The target is the phage gp6-like head-tail connector protein from Enterobacterales.

Target sequence: MLALEKVKGQCRIDSDYHGEDDLLTSYIRASYRFVENFTRRKLMETLPADTNPHDFCEGAPLLFDADIETAMLLLIVHWYANREAVVIGESATKMPLAVEELLQPYKVYGL

Starting minibinder sequence: SPPVPFIVEDMAQLAEEVKHKSPRLLRAVALFLEESIAAVDDPEDKRMLRSALREVREMIRQQ

Co-folded model of the target and the binder:
């Protein structure tokens, strides 16, 4: 799981300032859900021992590693920087191209 | 809400963290900065972001 203290460090929020902990915790949860929804895979801290690395289907395990972590940090920085931005209709804030580039290789396509 | 200078510092810190892990992660940070430059209107903000982007591109070149 992406640690709140790492996110606060990335956003340059002092570790002893707690005024935005709930917001940032919500962003961490949202970033996990975002990665799982975009890739259509199950994000995991460790892969199960019997994981087939060639299993590239819906729900397949996706290891939380440096590239996924970087994508999630970029998402959170983007949301935090734009937290006063207008939400248009049912559409969420547009995904940064940088995030798409990092996640694209892991994406399961189709149904 | 961090102003553009904090985004510049945030990306410099992230670039330093990932520069030895994968060139792909550095390129993602560069792309994020390019998008930020396109999104801001203030010329001073663009200048700061461009300076940060130049530094990240130099890190990529040294890979």
């Amino acid at each position: 799981m992406l640690a709140l203290e790492k996110v606060k460090g990335q956003c340059r929020i002092d570790s002893d300032y707690h005024g935005e902990d709930d917001l940032l915790t919500s962003y961490i949860r949202a970033s996990y859900r975002f990665v799982e929804n975009f890739t259509r895979r199950k994000l995991m801290e460790t892969l199960p021992a019997d994981t087939n690395p060639h299993d590239f289907c819906e729900g397949a395990p996706l290891l939380f590693d440096a590239d996924i972590e970087t994508a999630m940090l970029l998402l959170i920085v983007h949301w935090y920087a734009n937290r006063e931005a207008v939400v248009i209709g049912e559409s969420a804030t547009k995904m940064p191209l940088a995030v798409e580039e990092l996640l694209q290789p892991y994406k399961v396509y189709g149904l | 809400s961090p102003p553009v200078p904090f985004i510049v510092e945030d990306m410099a810190q992230l670039a330093e963290e990932v520069k030895h892990k994968s060139p792909r992660l550095l390129r993602a940070v560069a792309l994020f900065l390019e998008e930020s430059i396109a999104a801001v209107d203030d010329p001073e903000d663009k200048r700061m972001l461009r300076s940060a982007l130049r530094e990240v591109r130099e890190m990529i070149r040294q890979q």

All structures and binding changes described here are computational predictions, not experimental observations.

## Variant 1: Leu14Pro

From what the model says, Leu14Pro likely diminishes binding severely. In the reference, the best design so far, Leu14 lies in the binder's first helix and packs against target Leu74. The variant cannot be placed reliably on the target. Proline lacks a backbone amide hydrogen, so it probably disrupts the helix as well as removing a hydrophobic contact.

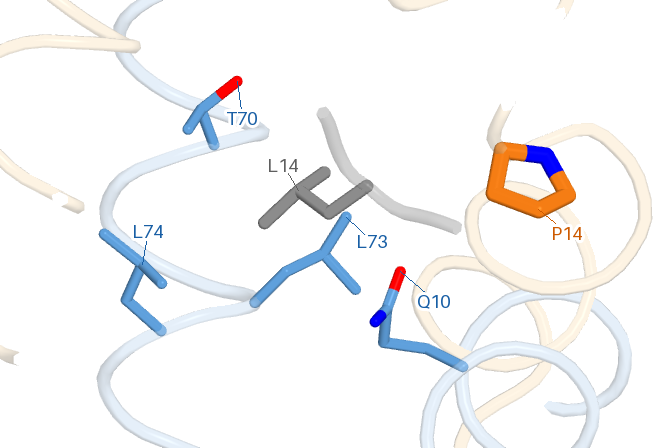
Leu14Pro laid onto the earlier pose near target Gln10, Thr70, Leu73 and Leu74, with the old side chain gray, the new one orange and target residues blue. Here and below, any dashes link polar atoms that lie close in one sampled model; only those that persist from model to model count as bonds in the text.

## Variant 2: Leu31Tyr

Consider Leu31Tyr, which greatly worsens predicted binding. Leu31, in the binder's second helix, rests on target Leu97, Ala98 and Glu101. Tyrosine loses Leu97, and the neighboring binder Phe32 loses Ala98. A rigid, bulky ring seems to fit this patch poorly.

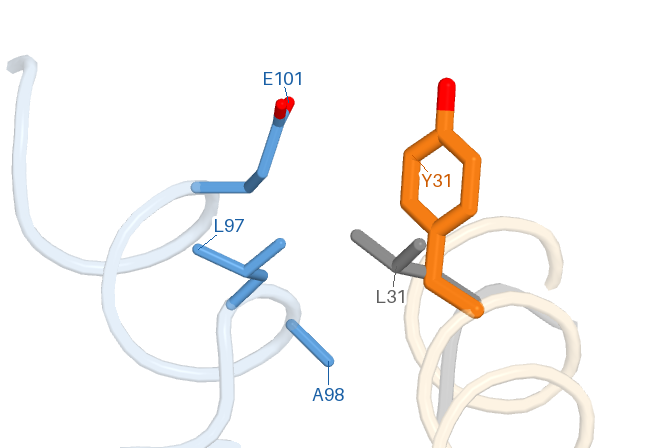
Leu31Tyr with target Leu97, Ala98 and Glu101.

## Variant 3: Phe6Ser

Phe6Ser modifies the binder's first helix, and predicted affinity rises. Phenylalanine only grazes target Arg12, and serine makes no lasting contact, so the contacts do not explain the gain. Removing a large hydrophobic group with little to pack against may help. This variant becomes the reference.

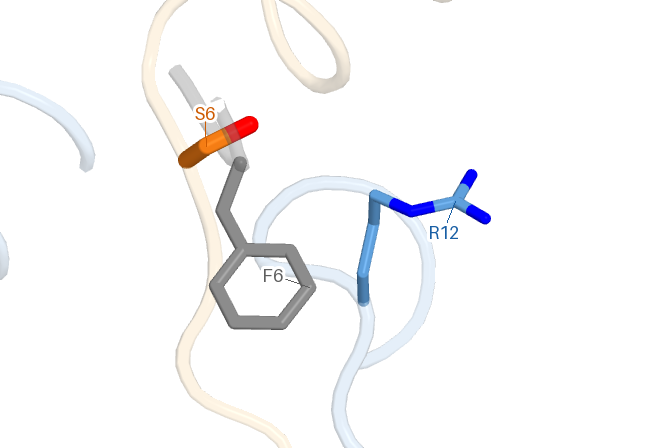
Phe6Ser with target Arg12.

## Variant 4: Pro5Glu + Leu25Ala

With Pro5Glu + Leu25Ala, the binder is expected to bind more tightly. Binder Pro5 has no steady partner, and glutamate only brushes target Arg12. In the second helix, Leu25 packs on target Ala66 and Asp67, whereas alanine packs on Thr70.

Binder Ser22 also gains a hydrogen bond to target Asp67, and binder Arg24 gains contact with target Pro105. The smaller side chain may let the helix settle closer, but neither replacement is tested alone. Both are carried into the new reference.

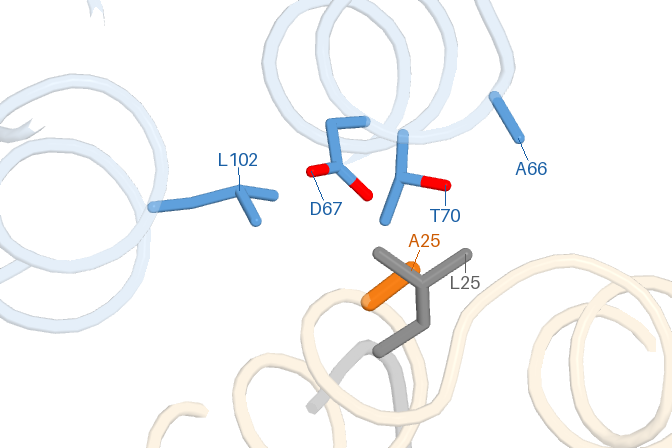
Leu25Ala with target Ala66, Asp67, Thr70 and Leu102.

## Variant 5: Leu14His

Leu14His in the binder is expected to leave affinity about intact. Leucine now packs on target Gln10 and Leu74. Histidine instead packs on Thr70 and Leu73 and hydrogen-bonds to Lys6 and Thr70. Other contacts shift too, including the loss of binder Asp10's salt bridge to target Arg12. Gains and losses appear to balance, and the reference stays.

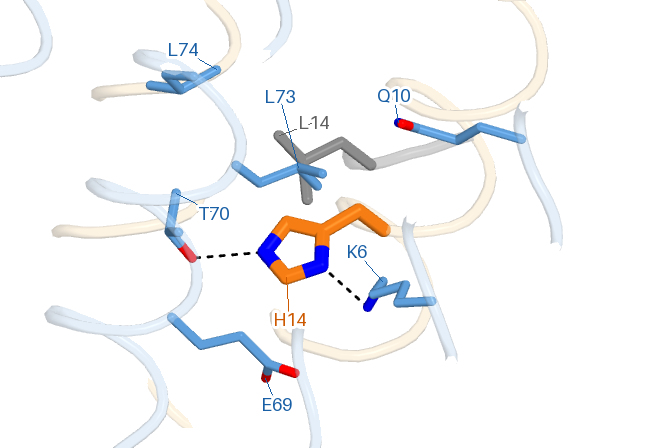
Leu14His with target Lys6, Gln10, Glu69, Thr70, Leu73 and Leu74.

## Variant 6: Ser22Asn + Glu35Tyr

Computationally, the binder carrying Ser22Asn + Glu35Tyr compares very unfavorably with the reference. Ser22, in a binder loop, hydrogen-bonds to target Asp67. Glu35, in the second helix, packs on target Pro96 and Leu97 and hydrogen-bonds to the backbone of Leu97 and Ala98. The variant has no dependable pose, and either replacement could be responsible.

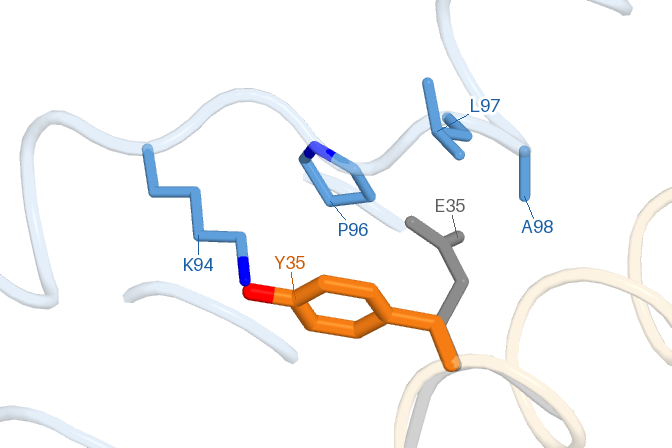
Glu35Tyr laid onto the earlier pose near target Lys94, Pro96, Leu97 and Ala98.

## Variant 7: Glu35Val

According to the model, Glu35Val likely weakens binding sharply. Valine still touches target Leu97 but loses Pro96 and both backbone hydrogen bonds. A carboxylate is well suited to accepting bonds from backbone amides near the start of a helix, as here. Valine cannot do this, which probably explains the loss.

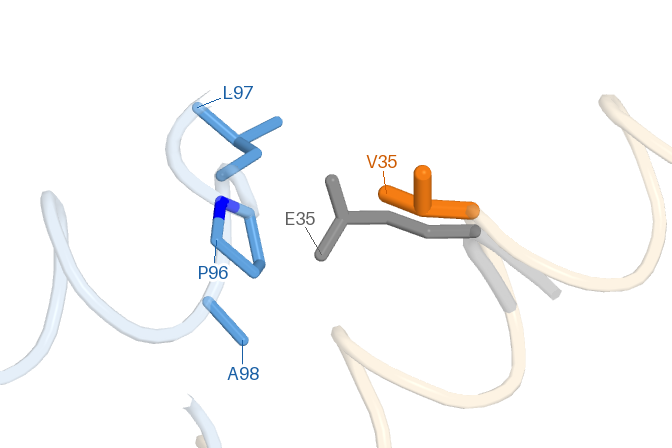
Glu35Val with target Pro96, Leu97 and Ala98.

## Variant 8: Glu5Ser + Glu17Asp

Consider Glu5Ser + Glu17Asp, which leaves predicted binding much as it is. Binder position 5 gives up its faint contact with target Arg12. Glu17, in the first helix, forms a salt bridge with target Lys6 but also lies near the negative Glu69, and the shorter aspartate engages neither.

Attraction and repulsion may disappear together, while new contacts from the binder's N-terminus to target Tyr80 and Ala81 may compensate for losses. Neither replacement is kept.

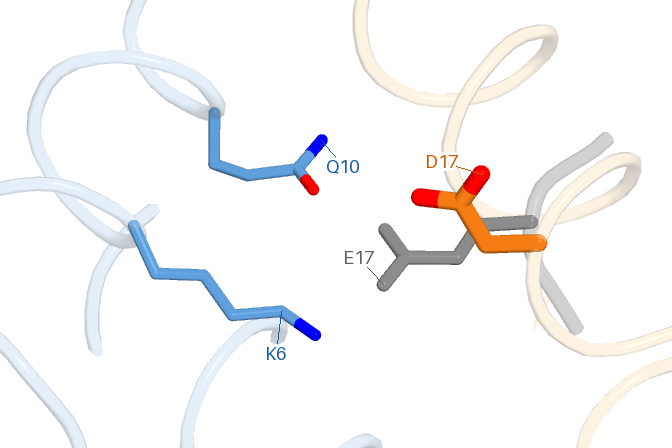
Glu17Asp with target Lys6 and Gln10.

## Variant 9: Ala28Gly

Ala28Gly alters the binder's second helix, and predicted affinity falls. Alanine's methyl group packs on target Leu102, while glycine makes only glancing contact with Leu74, Ala98 and Leu102. Glycine probably leaves a gap in this hydrophobic patch, and it also tends to destabilize helices.

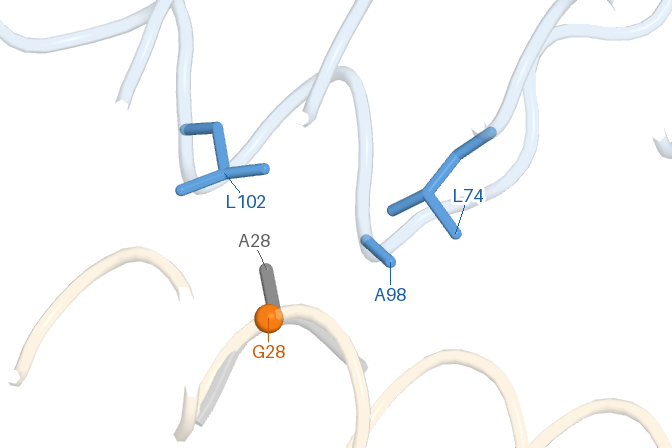
Ala28Gly with target Leu74, Ala98 and Leu102.

## Variant 10: Ile7Leu + Arg24Lys

With Ile7Leu + Arg24Lys, the binder is expected to bind less tightly. In the first helix, Ile7 packs on target Ala81, whereas leucine merely skims Val77.

Arg24, in the second helix, forms a salt bridge with target Asp67, hydrogen-bonds to the backbone of Glu101 and Leu102, and packs on Leu102 and Pro105. Lysine retains only the Leu102 packing. Equal charge does not guarantee equal hydrogen bonding, although the loss cannot be assigned to lysine alone.

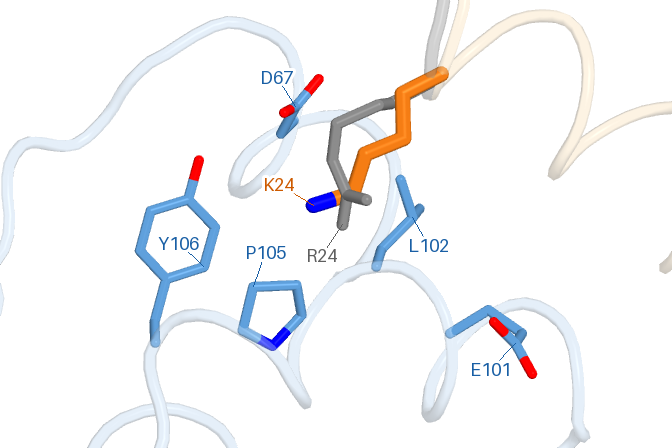
Arg24Lys with target Asp67, Glu101, Leu102, Pro105 and Tyr106.

## Variant 11: Ser22Asp

Ser22Asp in the binder is expected to lower affinity substantially. The hydrogen bond to target Asp67 disappears, and the binder adopts a different pose, with Asp22 forming a salt bridge to target Arg83 near Glu84. Repulsion between the new aspartate and Asp67 plausibly disfavors the original arrangement.

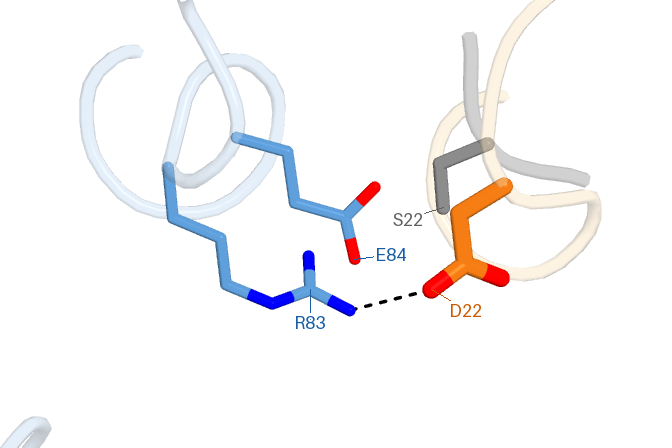
Ser22Asp with target Arg83 and Glu84, the old binder laid onto the new pose.

## Variant 12: Leu14Asn

Computationally, the binder carrying Leu14Asn binds far more weakly than the reference. Leucine's packing on target Gln10 and Leu74 gives way to marginal contact with Gln10, Thr70 and Leu73. Binder Ser6 and Asp10 also shift their bonds from target Arg12 to the backbone of Cys11. Unlike histidine, asparagine seems too small to replace the lost packing.

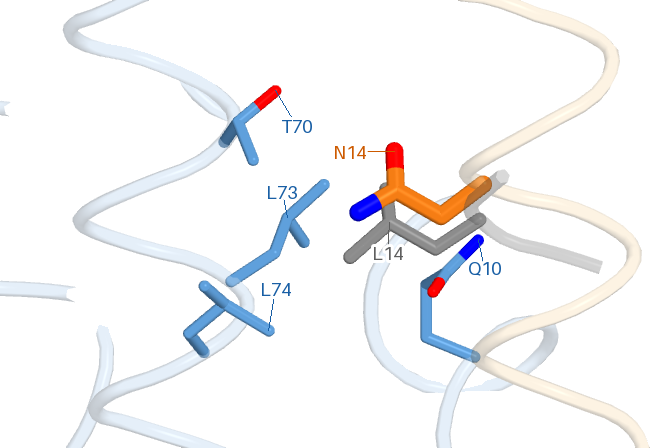
Leu14Asn with target Gln10, Thr70, Leu73 and Leu74.

## Variant 13: Arg24Tyr

From what the model says, Arg24Tyr likely diminishes binding. Tyrosine makes only light contact with target Asp67 and Leu102, giving up arginine's salt bridge, backbone hydrogen bonds and firm packing. Its ring apparently cannot place a hydrogen-bond donor where the target can use one.

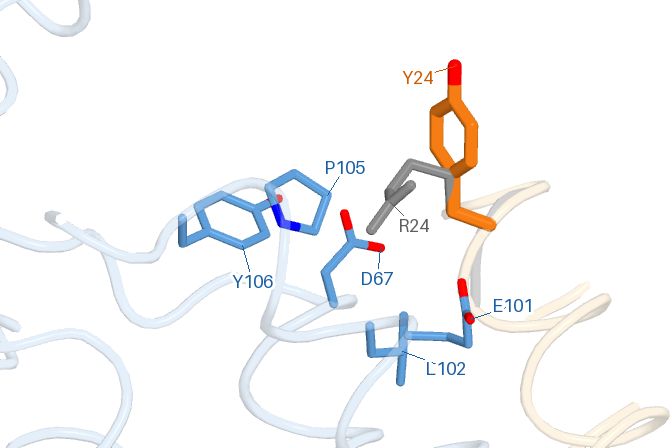
Arg24Tyr with target Asp67, Glu101, Leu102, Pro105 and Tyr106.

## Variant 14: Asp10Ser

Consider Asp10Ser, which improves predicted binding. Asp10, in the binder's first helix, forms a salt bridge with target Arg12 and bonds to target Gln10 through its own backbone. Serine loses the salt bridge but keeps the backbone bond and adds hydrogen bonds to both the backbone and side chain of Gln10. Binder Gln13 switches from target Gly9 to Arg12, while binder Ser6 releases Arg12.

A small hydroxyl group that can both donate and accept seems to suit this spot better than a charge. This variant becomes the reference.

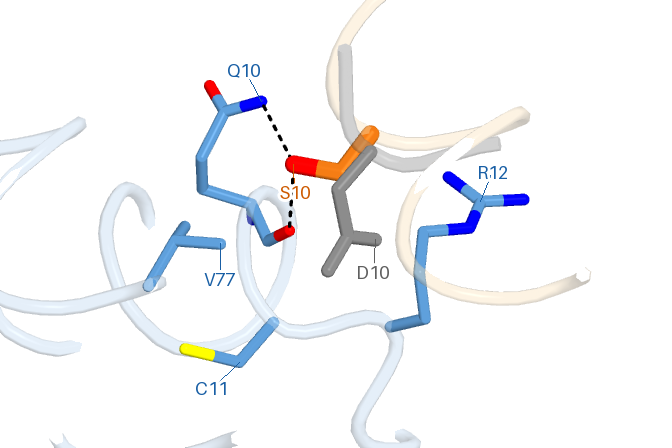
Asp10Ser with target Gln10, Cys11, Arg12 and Val77.

## Variant 15: Glu17Pro + Leu31Phe

The binder is modified by Glu17Pro + Leu31Phe, and its predicted affinity falls steeply. Proline loses the salt bridge to target Lys6 and may distort the first helix. Phenylalanine keeps leucine's three partners, but binder Phe32 loses target Ala98, as it does beside Tyr31. Binder Arg24 also loses its salt bridge to target Asp67. Both replacements are plausible causes.

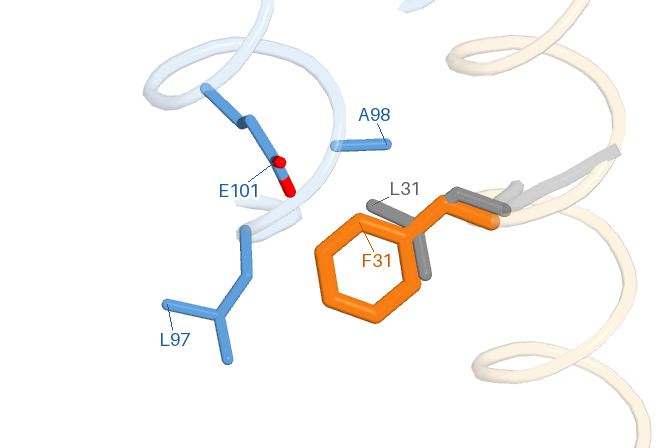
Leu31Phe with target Leu97, Ala98 and Glu101.

## Variant 16: Glu9Gln + Arg24His

With Glu9Gln + Arg24His, the binder is expected to bind about as tightly. In the first helix, glutamine keeps Glu9's packing on target Arg12 and turns the salt bridge into a hydrogen bond. Histidine loses arginine's links to target Asp67, Glu101 and Pro105, but packs on Leu102 and hydrogen-bonds to its backbone.

Lysine and tyrosine both lack that bond, so it may matter more than the charge, though Gln9 could be compensating. The reference stays.

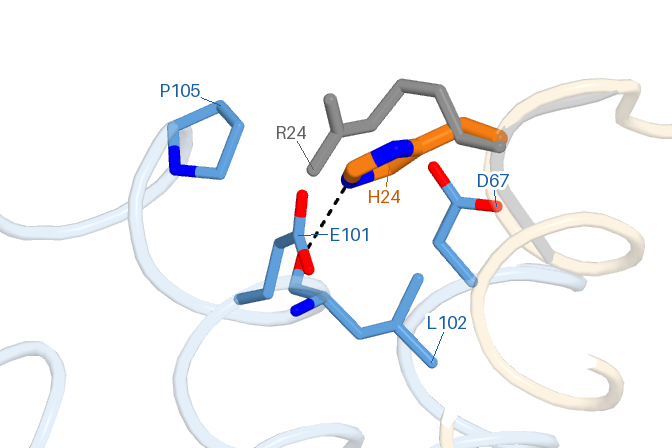
Arg24His with target Asp67, Glu101, Leu102 and Pro105.

## Variant 17: Leu31Arg

Leu31Arg in the binder is expected to leave affinity essentially unchanged. Arginine preserves the packing on target Leu97, Ala98 and Glu101 and adds a salt bridge to Glu101. Its flexible chain seems to fit where rings do not, while the cost of desolvating the charges may cancel the benefit of pairing them. Leu31 is retained.

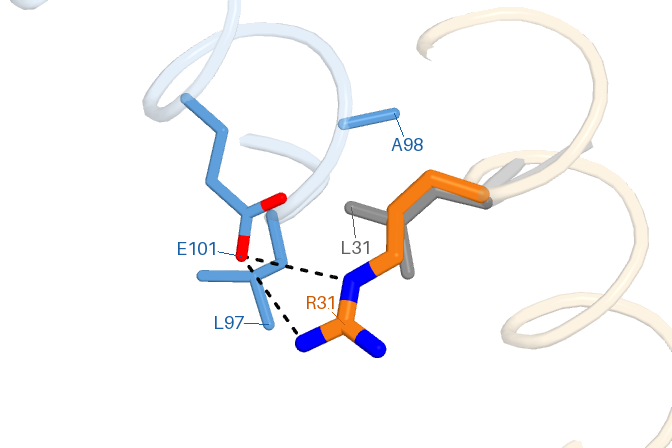
Leu31Arg with target Leu97, Ala98 and Glu101.

## Variant 18: Leu14Gln

Computationally, the binder carrying Leu14Gln compares unfavorably with the reference. Leucine here packs on target Gln10, Thr70 and Leu74. Glutamine trades this for hydrogen bonds to Gln10 and Thr70, and binder Ser10 loses the bond from its backbone to target Gln10. Hydrogen bonds without packing appear insufficient at position 14, since histidine supplies both and holds level.

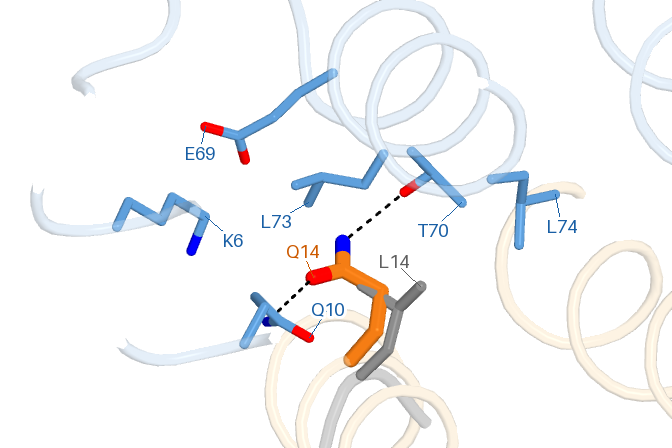
Leu14Gln with target Lys6, Gln10, Glu69, Thr70, Leu73 and Leu74.

## What the target wants

The best design is variant 14, which carries Pro5Glu + Phe6Ser + Asp10Ser + Leu25Ala. It is predicted to bind far better than the starting design, with a confidently modelled interface.

Final sequence: SPPVESIVESMAQLAEEVKHKSPRALRAVALFLEESIAAVDDPEDKRMLRSALREVREMIRQQ

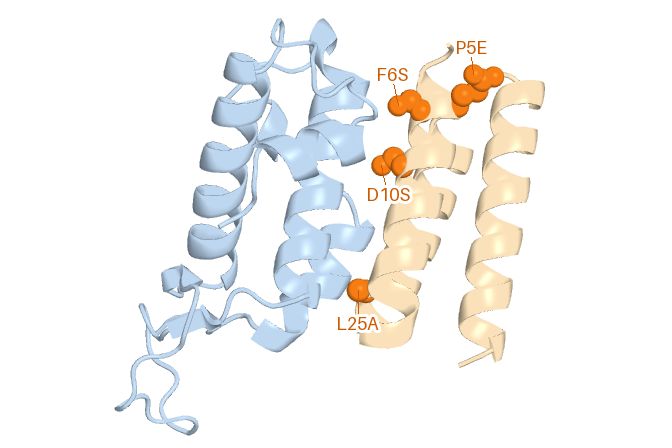
The final complex, with the target pale blue, the binder pale orange and the side chains that differ from the start as orange spheres.

The predictions favor a hydrophobic center, with binder Met11, Leu14, Ala28 and Phe32 covering the target surface around Leu74, Val77, Ala98 and Leu102. Met11 and Phe32 are never replaced, so only their contacts speak for them. Position 14 needs enough bulk to pack, as leucine or histidine provides, and position 28 prefers alanine to glycine. Position 31 accepts the flexible leucine or arginine.

Around this center, the predictions favor well-placed hydrogen bonds: binder Ser10 to target Gln10, binder Ser22 to target Asp67, and binder Glu35 to the backbone of target Leu97 and Ala98. Binder position 24 seems to need a donor to the backbone of target Leu102, supplied by arginine or possibly histidine. Small residues suit binder position 6 and perhaps 25, while individual salt bridges often appear dispensable.

The model argues against proline within the first helix at position 14 and possibly 17, asparagine or glutamine at 14, a negative charge at 22, tyrosine at 24, aromatic rings at 31, and loss of the carboxylate at 35.